Designing a minibinder against a TonB family protein

A binder for this site has to accommodate two kinds of chemistry: a β-strand with a polar backbone and oily valine side chains, and the polar and charged groups around it. The target is a TonB family protein from Cellvibrionales, and the binder has 81 residues. Every structure and outcome here is computed from modeled complexes, not measured.

Target: MRKLVSCFSSLLMLFSYSVYAREFCEDEVPIKSVPPAYPRIESPVGHSGYVVIEFIIDYKGEVTSPKVVVAVSEPTGRFAEPFAEAAIAALNQWSYEPRQIACESSQKFVFELTE

Starting binder: SEASERWLAQARAVLAVELPGAELTHERALVPFEGELKIGWRITVRVDGRVYVASVPDDRDKAKVHPEDDPDNPFMVIERQ

The two are predicted to dock like this:
């Protein structure tokens, strides 16, 4: 008679754990990727930097919920927001292998000193 | 406030990853942000013999990291989650 109560409690624990569990991607490699476009902004000097974006790879292998964590621009911060915009635009065109469970991933996009 | 403290905690966490080895201290302060002074957190960042400041205003969705003596020239922008 008490097995049903025990199973019920175990199911509730598993359900609660699953609701709050966060799965990180391991070594997911995109099957389609494009580099970000270097922003076309007039500047007397070239800028370089990087952008870190956190996102979700869903079960279809699509990028969802992209969120910029940090953007760096040197020698001035003028390109931080343009770099972030370019990185988001690139990441939204990426895709991954489909998977059983969505996972959280992160990508760093590097921008080199160029025109 | 609790939201302000979460924002501080996020900013400190990002700085620890992006500027490894940095010593971080913080205080409540009026911080420079886009030509204004705003209540928030001033994080002093000491790394490689240099001092930077992260200006973390309570009411904005960005924090900016700049040289201690040059708040108008941030080189790093941290996005609030």
């Amino acid at each position: 008679m008490r097995k049903l109560v025990s199973c019920f409690s175990s199911l509730l624990m598993l359900f609660s754990y699953s609701v709050y569990a966060r799965e990180f991607c391991e070594d997911e490699v995109p099957i389609k990727s494009v580099p970000p476009a270097y922003p076309r902004i007039e500047s007397p000097v070239g800028h370089s930097g990087y952008v870190v974006i956190e996102f979700i790879i869903d079960y279809k292998g699509e990028v969802t919920s992209p969120k910029v964590v940090v953007a760096v621009s040197e020698p001035t911060g003028r390109f931080a927001e343009p770099f972030a915009e370019a990185a988001i635009a690139a990441l939204n065109q990426w895709s991954y292998e489909p998977r059983q469970i969505a996972c959280e991933s992160s990508q760093k996009f590097v921008f080199e000193l160029t025109e | 406030s609790e939201a302000s403290e979460r924002w501080l905690a996020q900013a400190r966490a990002v700085l620890a990853v992006e500027l490894p080895g940095a010593e971080l201290t913080h205080e409540r302060a009026l911080v420079p942000f886009e030509g204004e002074l705003k209540i928030g957190w001033r994080i002093t960042v000491r790394v490689d013999g240099r001092v930077y400041v992260a200006s973390v205003p309570d009411d904005r969705d960005k924090a900016k990291v700049h040289p201690e003596d040059d708040p108008d020239n941030p080189f790093m922008v941290i996005e609030r989650q």

The site comprises the target's strand from K67 to S73, Y50 on another strand, the loop from P75 to G77, and helical A80, E81 and A84. All swaps are in the binder. Each mutant is compared with its parent, the best design so far, which stays in place unless a new one is named.

1. V14, in the binder's first helix, rests against target V69 and V70. What does V14->K do to target engagement? It is predicted to be far weaker, and the model finds no reliable placement for the binder. Lysine probably puts a charge where the valines need a nonpolar neighbor.

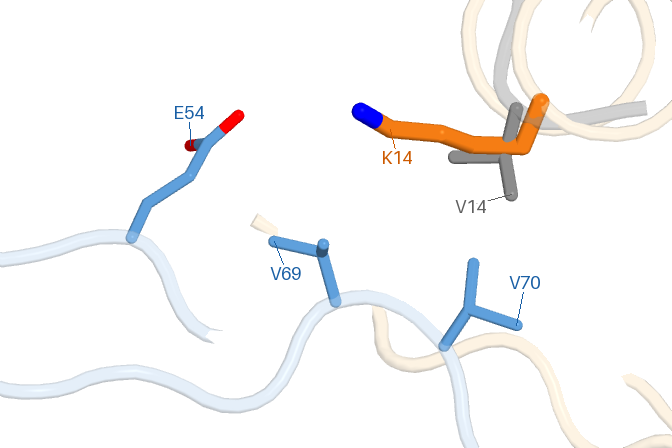
V14->K beside target E54, V69 and V70, with the old side chain gray, the new one orange and target residues blue. These views use one predicted model apiece and draw its polar contacts as dashes; a bond that most other predictions lack is treated as absent in the text.

2. K62 has no lasting target contact. In the binder's last strand, F75 pairs backbones with target S73, and M76 covers target V70 and V72. How would binding shift with K62->R/F75->L/M76->R? It is expected to weaken sharply, with no dependable complex. Arginine on the valine patch is a plausible cause, though no swap is tested alone.

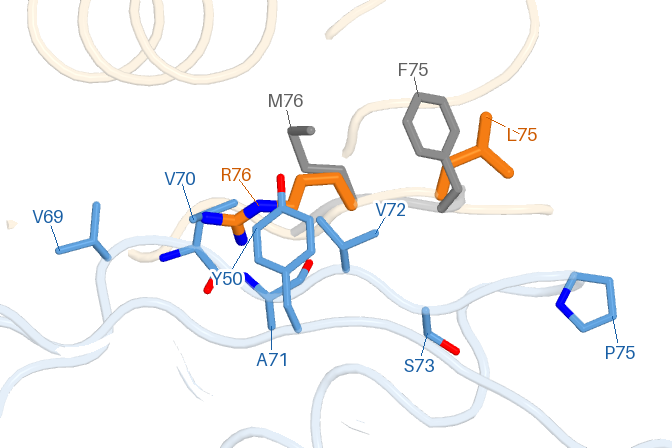
F75->L/M76->R laid onto the parent's pose, near target V70, V72 and S73.

3. Helical E18 hydrogen-bonds to target Y50 and touches target V70, I78 grazes target V69 and V70, and terminal Q81 lies against target K67. Does E18->R/I78->K/Q81->Y favor or disfavor binding? The prediction strongly disfavors it, and the binding mode becomes uncertain. Long cationic side chains may suit the valines poorly, but the blame cannot be divided.

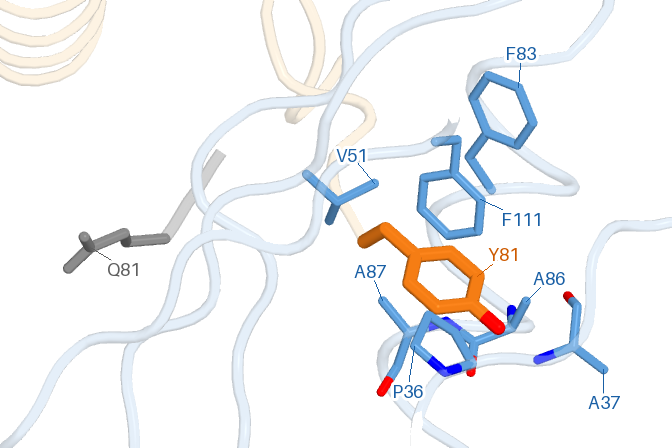
Q81->Y laid onto the parent's pose, with target P36, A37, V51 and F83.

4. Suppose E18->Y alone replaces that partner of target Y50 and V70. What happens? Binding is predicted to weaken. The ring contacts target Y50, V52 and V70, but the hydrogen bond disappears and binder V14 loses target V69. The added bulk apparently does not repay those losses.

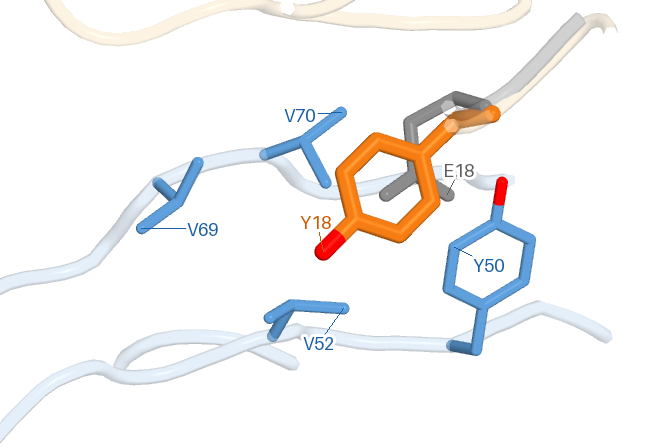
E18->Y among target Y50, V52, V69 and V70.

5. H66, in the binder's fifth strand, makes no persistent target contact. What follows for engagement from H66->Y? It is predicted to strengthen, making this the new parent. Tyrosine makes no steady contact either. However, binder N73 gains hydrogen bonds to the backbone of target P75 and G77, while binder P74 loses its backbone bond to target G77. The benefit may come indirectly, through this loop.

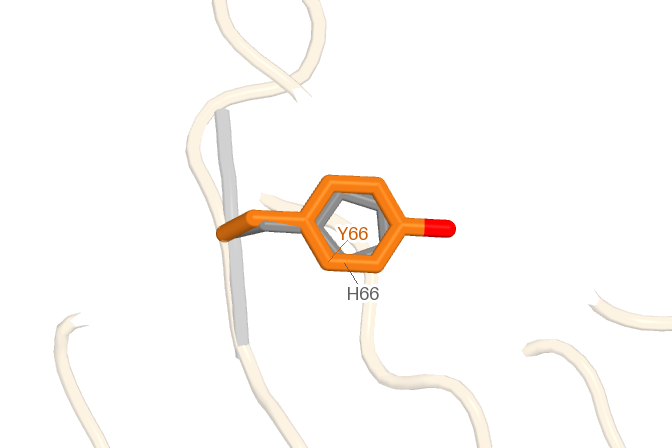
H66->Y, with no target residue close enough to draw.

6. N73 now holds the target loop, I78 skims target V69 and V70, and E79 touches target V68 while pairing backbones with target V69. How would binding respond to N73->A/I78->A/E79->R? Predicted binding falls steeply, leaving no trustworthy arrangement. Alanine cannot make asparagine's side-chain hydrogen bonds, though either strand swap could also contribute.

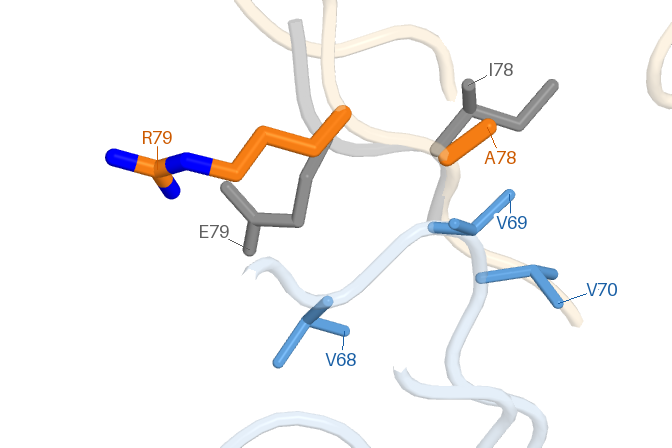
I78->A/E79->R beside target V68, V69 and V70.

7. K64, in the fifth strand, has no regular partner on the target. Does K64->Y help or hinder? It hinders predicted binding. Tyrosine finds no partner either, so the contacts leave the decline unexplained.

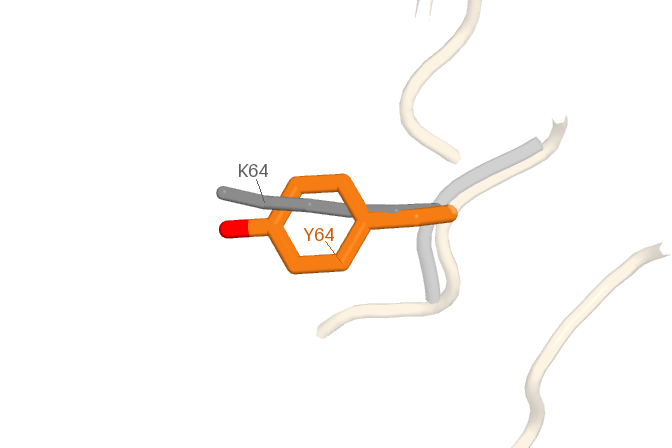
K64->Y, with no target residue within drawing range.

8. A16 sits in the first helix without steadily touching the target. What would happen with A16->R? Modeled binding hardly changes. Arginine also stays clear of the target, which presumably makes its charge harmless here.

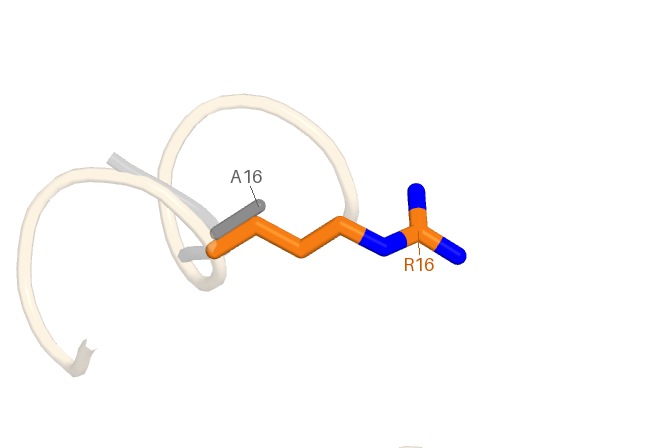
A16->R, with no target residue near enough to show.

9. E18 engages target Y50 and V70. F75 and V77 pair backbones with target S73 and A71 respectively, and V77 also touches target A80. What does E18->R/F75->T/V77->A do to engagement? It is expected to be much weaker, with no settled binding mode. Arginine may disrupt the bond to Y50, and alanine offers less nonpolar surface and favors strands less than valine. Neither effect is isolated.

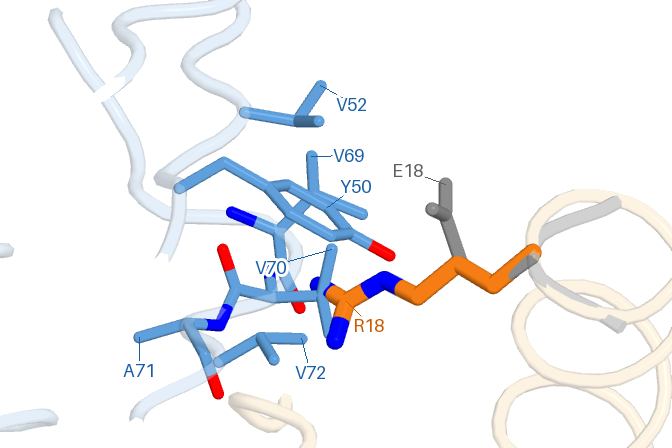
E18->R laid onto the parent's pose, near target Y50, V52 and V70.

10. F75 meets target S73 through its backbone. How would binding shift with F75->S? It is predicted to stay about level. Serine keeps the backbone bond, suggesting that the ring contributes little.

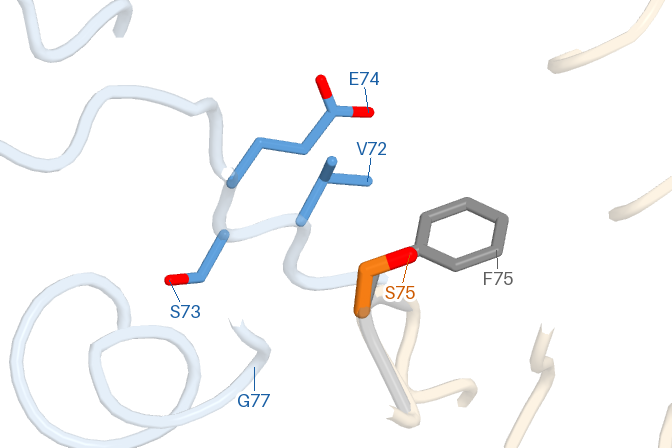
F75->S beside target V72, S73, E74 and G77.

11. In this parent, Q81 hydrogen-bonds to the backbone of target V68. Does Q81->V favor or disfavor binding? The model disfavors it. Valine keeps no steady contact, and binder V14 slips from target V69. A short nonpolar side chain probably cannot secure this end of the strand.

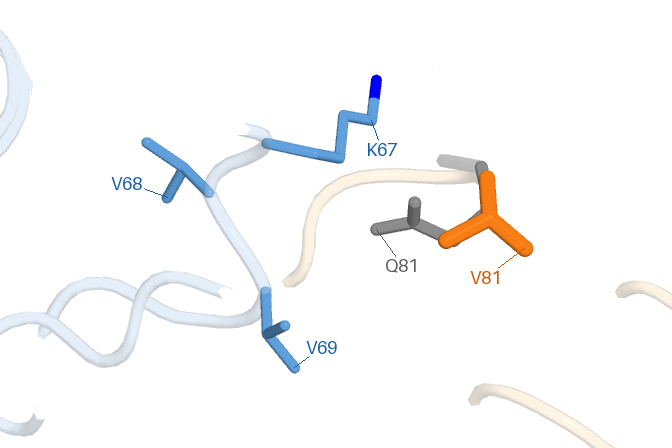
Q81->V near target K67, V68 and V69.

12. E18 engages target Y50 and V70, E34 lies in a loop without target contact, and E79 meets target V68 and V69. Suppose E18->Q/E34->R/E79->Y is introduced. What happens? Predicted binding improves, and this becomes the parent. Q18 keeps the hydrogen bond to Y50, while R34 has no steady partner. Y79 retains the backbone pairing and lies across target V68, V69 and A84, and binder Q81 gains contact with target K67. The ring's wider nonpolar coverage is an attractive explanation, but the credit belongs to the set.

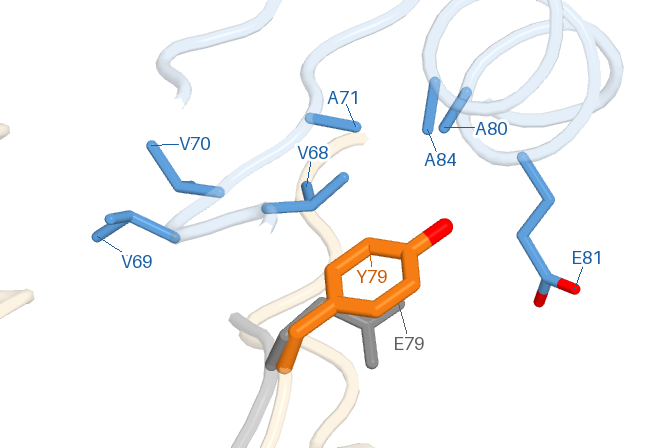
E79->Y among target V68, V69, A80, E81 and A84.

13. K38 in the second strand and R60 in a loop lack target contacts, while Q81 touches target K67 and bonds to the backbone of target V68. What follows from K38->R/R60->L/Q81->R? Engagement is predicted to be much the same. R38 and L60 remain unengaged, and R81 trades glutamine's contacts for a salt bridge with target E54. One polar attachment may compensate for another.

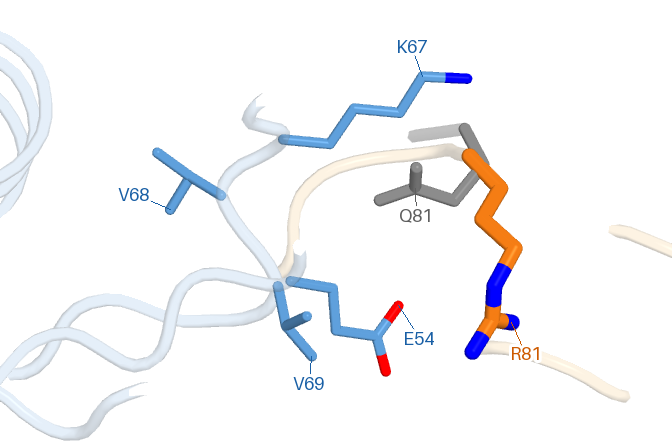
Q81->R with target E54, K67, V68 and V69.

14. K64 now forms a salt bridge with target E81, N73 holds the target loop, and Y79 covers target V68, V69 and A84. How would binding shift with K64->P/N73->L/Y79->K? It is expected to drop greatly, and no convincing complex emerges. Proline can disrupt a strand, leucine lacks the amide, and lysine brings charge to a nonpolar patch. Any could be responsible.

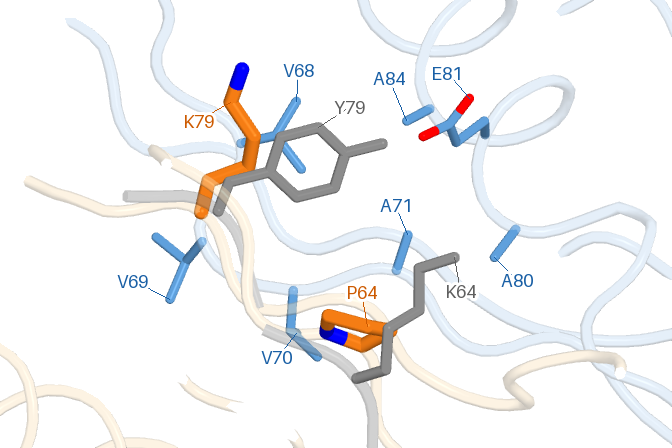
K64->P/Y79->K near target V68, V69, E81 and A84.

15. K64 pairs with target E81, M76 covers target V70 and V72, and Y79 spans target V68, V69 and A84. Does K64->R/M76->W/Y79->D help or hinder? It severely hinders modeled binding, leaving the binder's position unresolved. Aspartate is a poor substitute for a ring on this surface, and tryptophan may crowd the valines, although their effects cannot be separated.

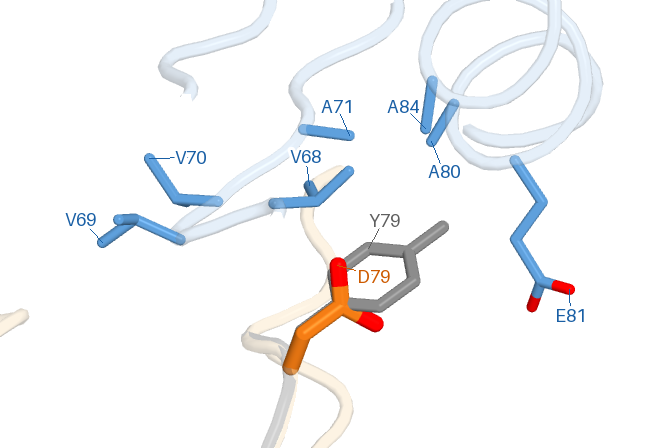
Y79->D laid onto the parent's pose, near target V68, V69 and A84.

16. Helical E2 and loop residue R60 have no lasting target contacts, and K64 bridges to target E81. What would happen with E2->L/R60->E/K64->Y? Binding is predicted to improve, giving a new parent. L2 and E60 stay unengaged, while Y64 hydrogen-bonds to target E81. In mutant 7 the same tyrosine had no partner and lowered predicted binding. The changed background may let it reach E81, or the accompanying swaps may supply the gain.

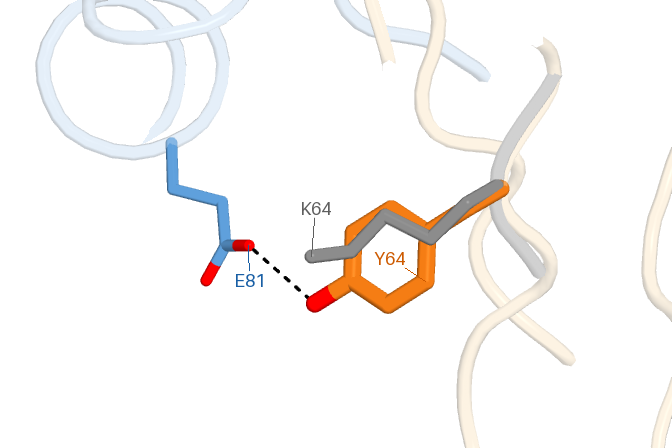
K64->Y beside target E81.

17. F75 still pairs backbones with target S73. What does F75->W do to engagement? The model predicts little change. Tryptophan preserves the pairing and adds contact with target V72. Since serine also made little difference, the backbone seems to be what matters here.

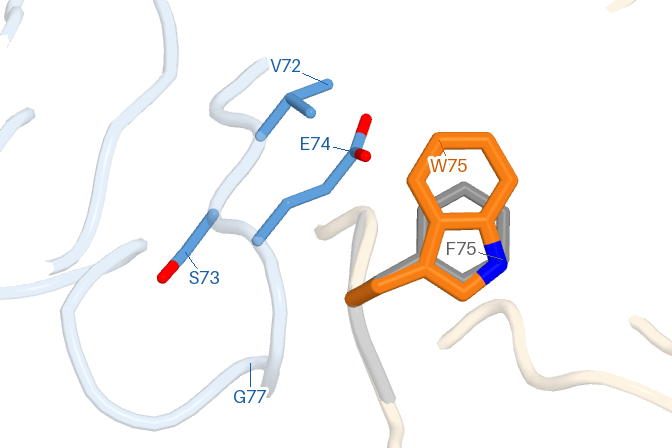
F75->W near target V72, S73, E74 and G77.

18. N73 bonds to the backbone of target P75 and G77, P74 brushes target G77, and Q81 engages target K67 and V68. How would binding shift with N73->P/P74->A/Q81->L? It is predicted to weaken. P73 touches target T76, A74 forms a backbone bond with target G77, and L81 keeps only the contact with target K67. These probably fail to replace the hydrogen bonds of the lost amides, though no single swap can be blamed.

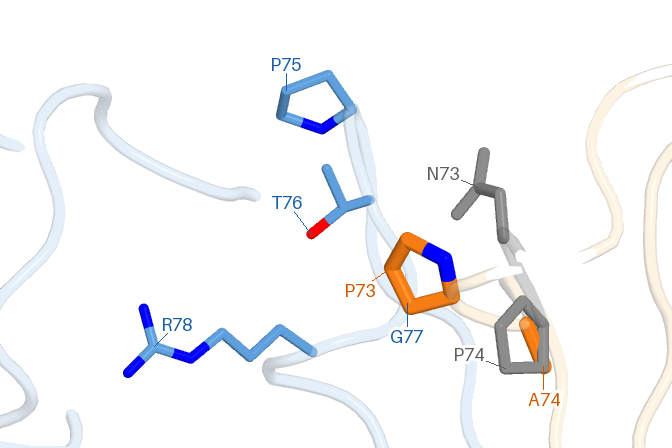
N73->P/P74->A beside target P75, T76, G77 and R78.

19. Y64 bonds to target E81, I78 lightly touches target V69 and V70, and Y79 covers target V68, V69 and A84. Does Y64->Q/I78->Y/Y79->H favor or disfavor binding? It is heavily disfavored in the model, which yields no credible docking. Reduced nonpolar coverage at 79, crowding at 78 or a lost bond at 64 could each contribute.

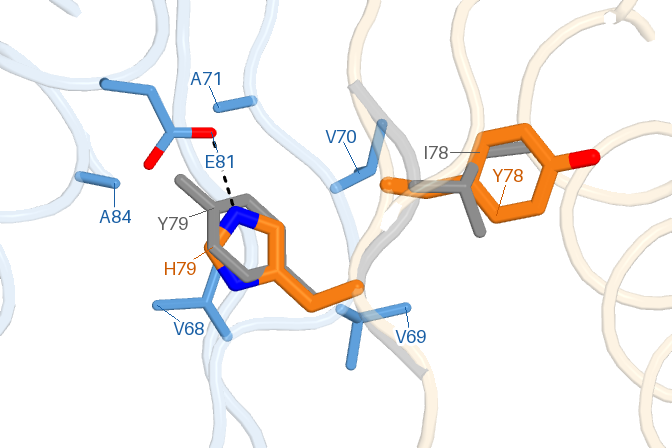
I78->Y/Y79->H near target V68, V69, V70 and A84.

The best design overall is mutant 16, which carries E2->L/E18->Q/E34->R/R60->E/K64->Y/H66->Y/E79->Y. Its predicted binding is far better than that of the starting binder, and its interface is modeled with confidence.

Final binder: SLASERWLAQARAVLAVQLPGAELTHERALVPFRGELKIGWRITVRVDGRVYVASVPDDEDKAYVYPEDDPDNPFMVIYRQ

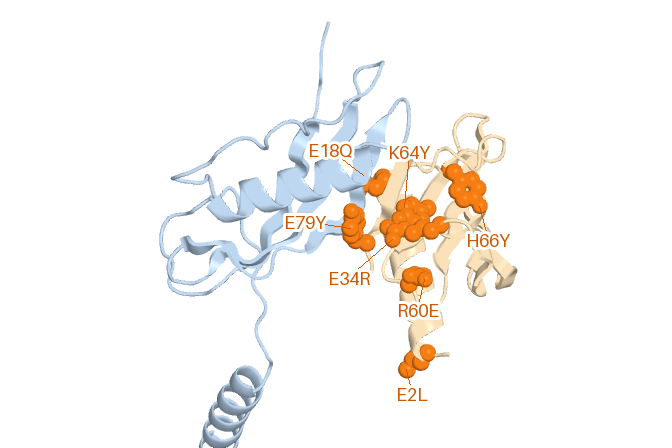
The final complex, with the target pale blue, the binder pale orange and side chains that differ from the start as orange spheres.

For this target, the predictions favor a binder strand whose backbone at 75, 77 and 79 pairs with target S73, A71 and V69. The side chain at 75 can be small or large. Nonpolar V14 and M76 cover the target's valines, and aromatic Y79 extends that cover to target A84.

Around this core, the favored binder residues are polar: Q18 for target Y50, N73 for the loop backbone, and Q81 for the backbone of target V68, with arginine apparently tolerated at 81. In the final model, target E81 receives a salt bridge from binder R34, a hydrogen bond from Y64 and a contact from K62. Y66 appears to help indirectly.

The predictions argue against lysine at binder position 14, tyrosine at 18 and valine at 81. With less certainty, because the swaps came in groups, they also discourage charge at 76 or 78, arginine at 18, and giving up N73 or Y79.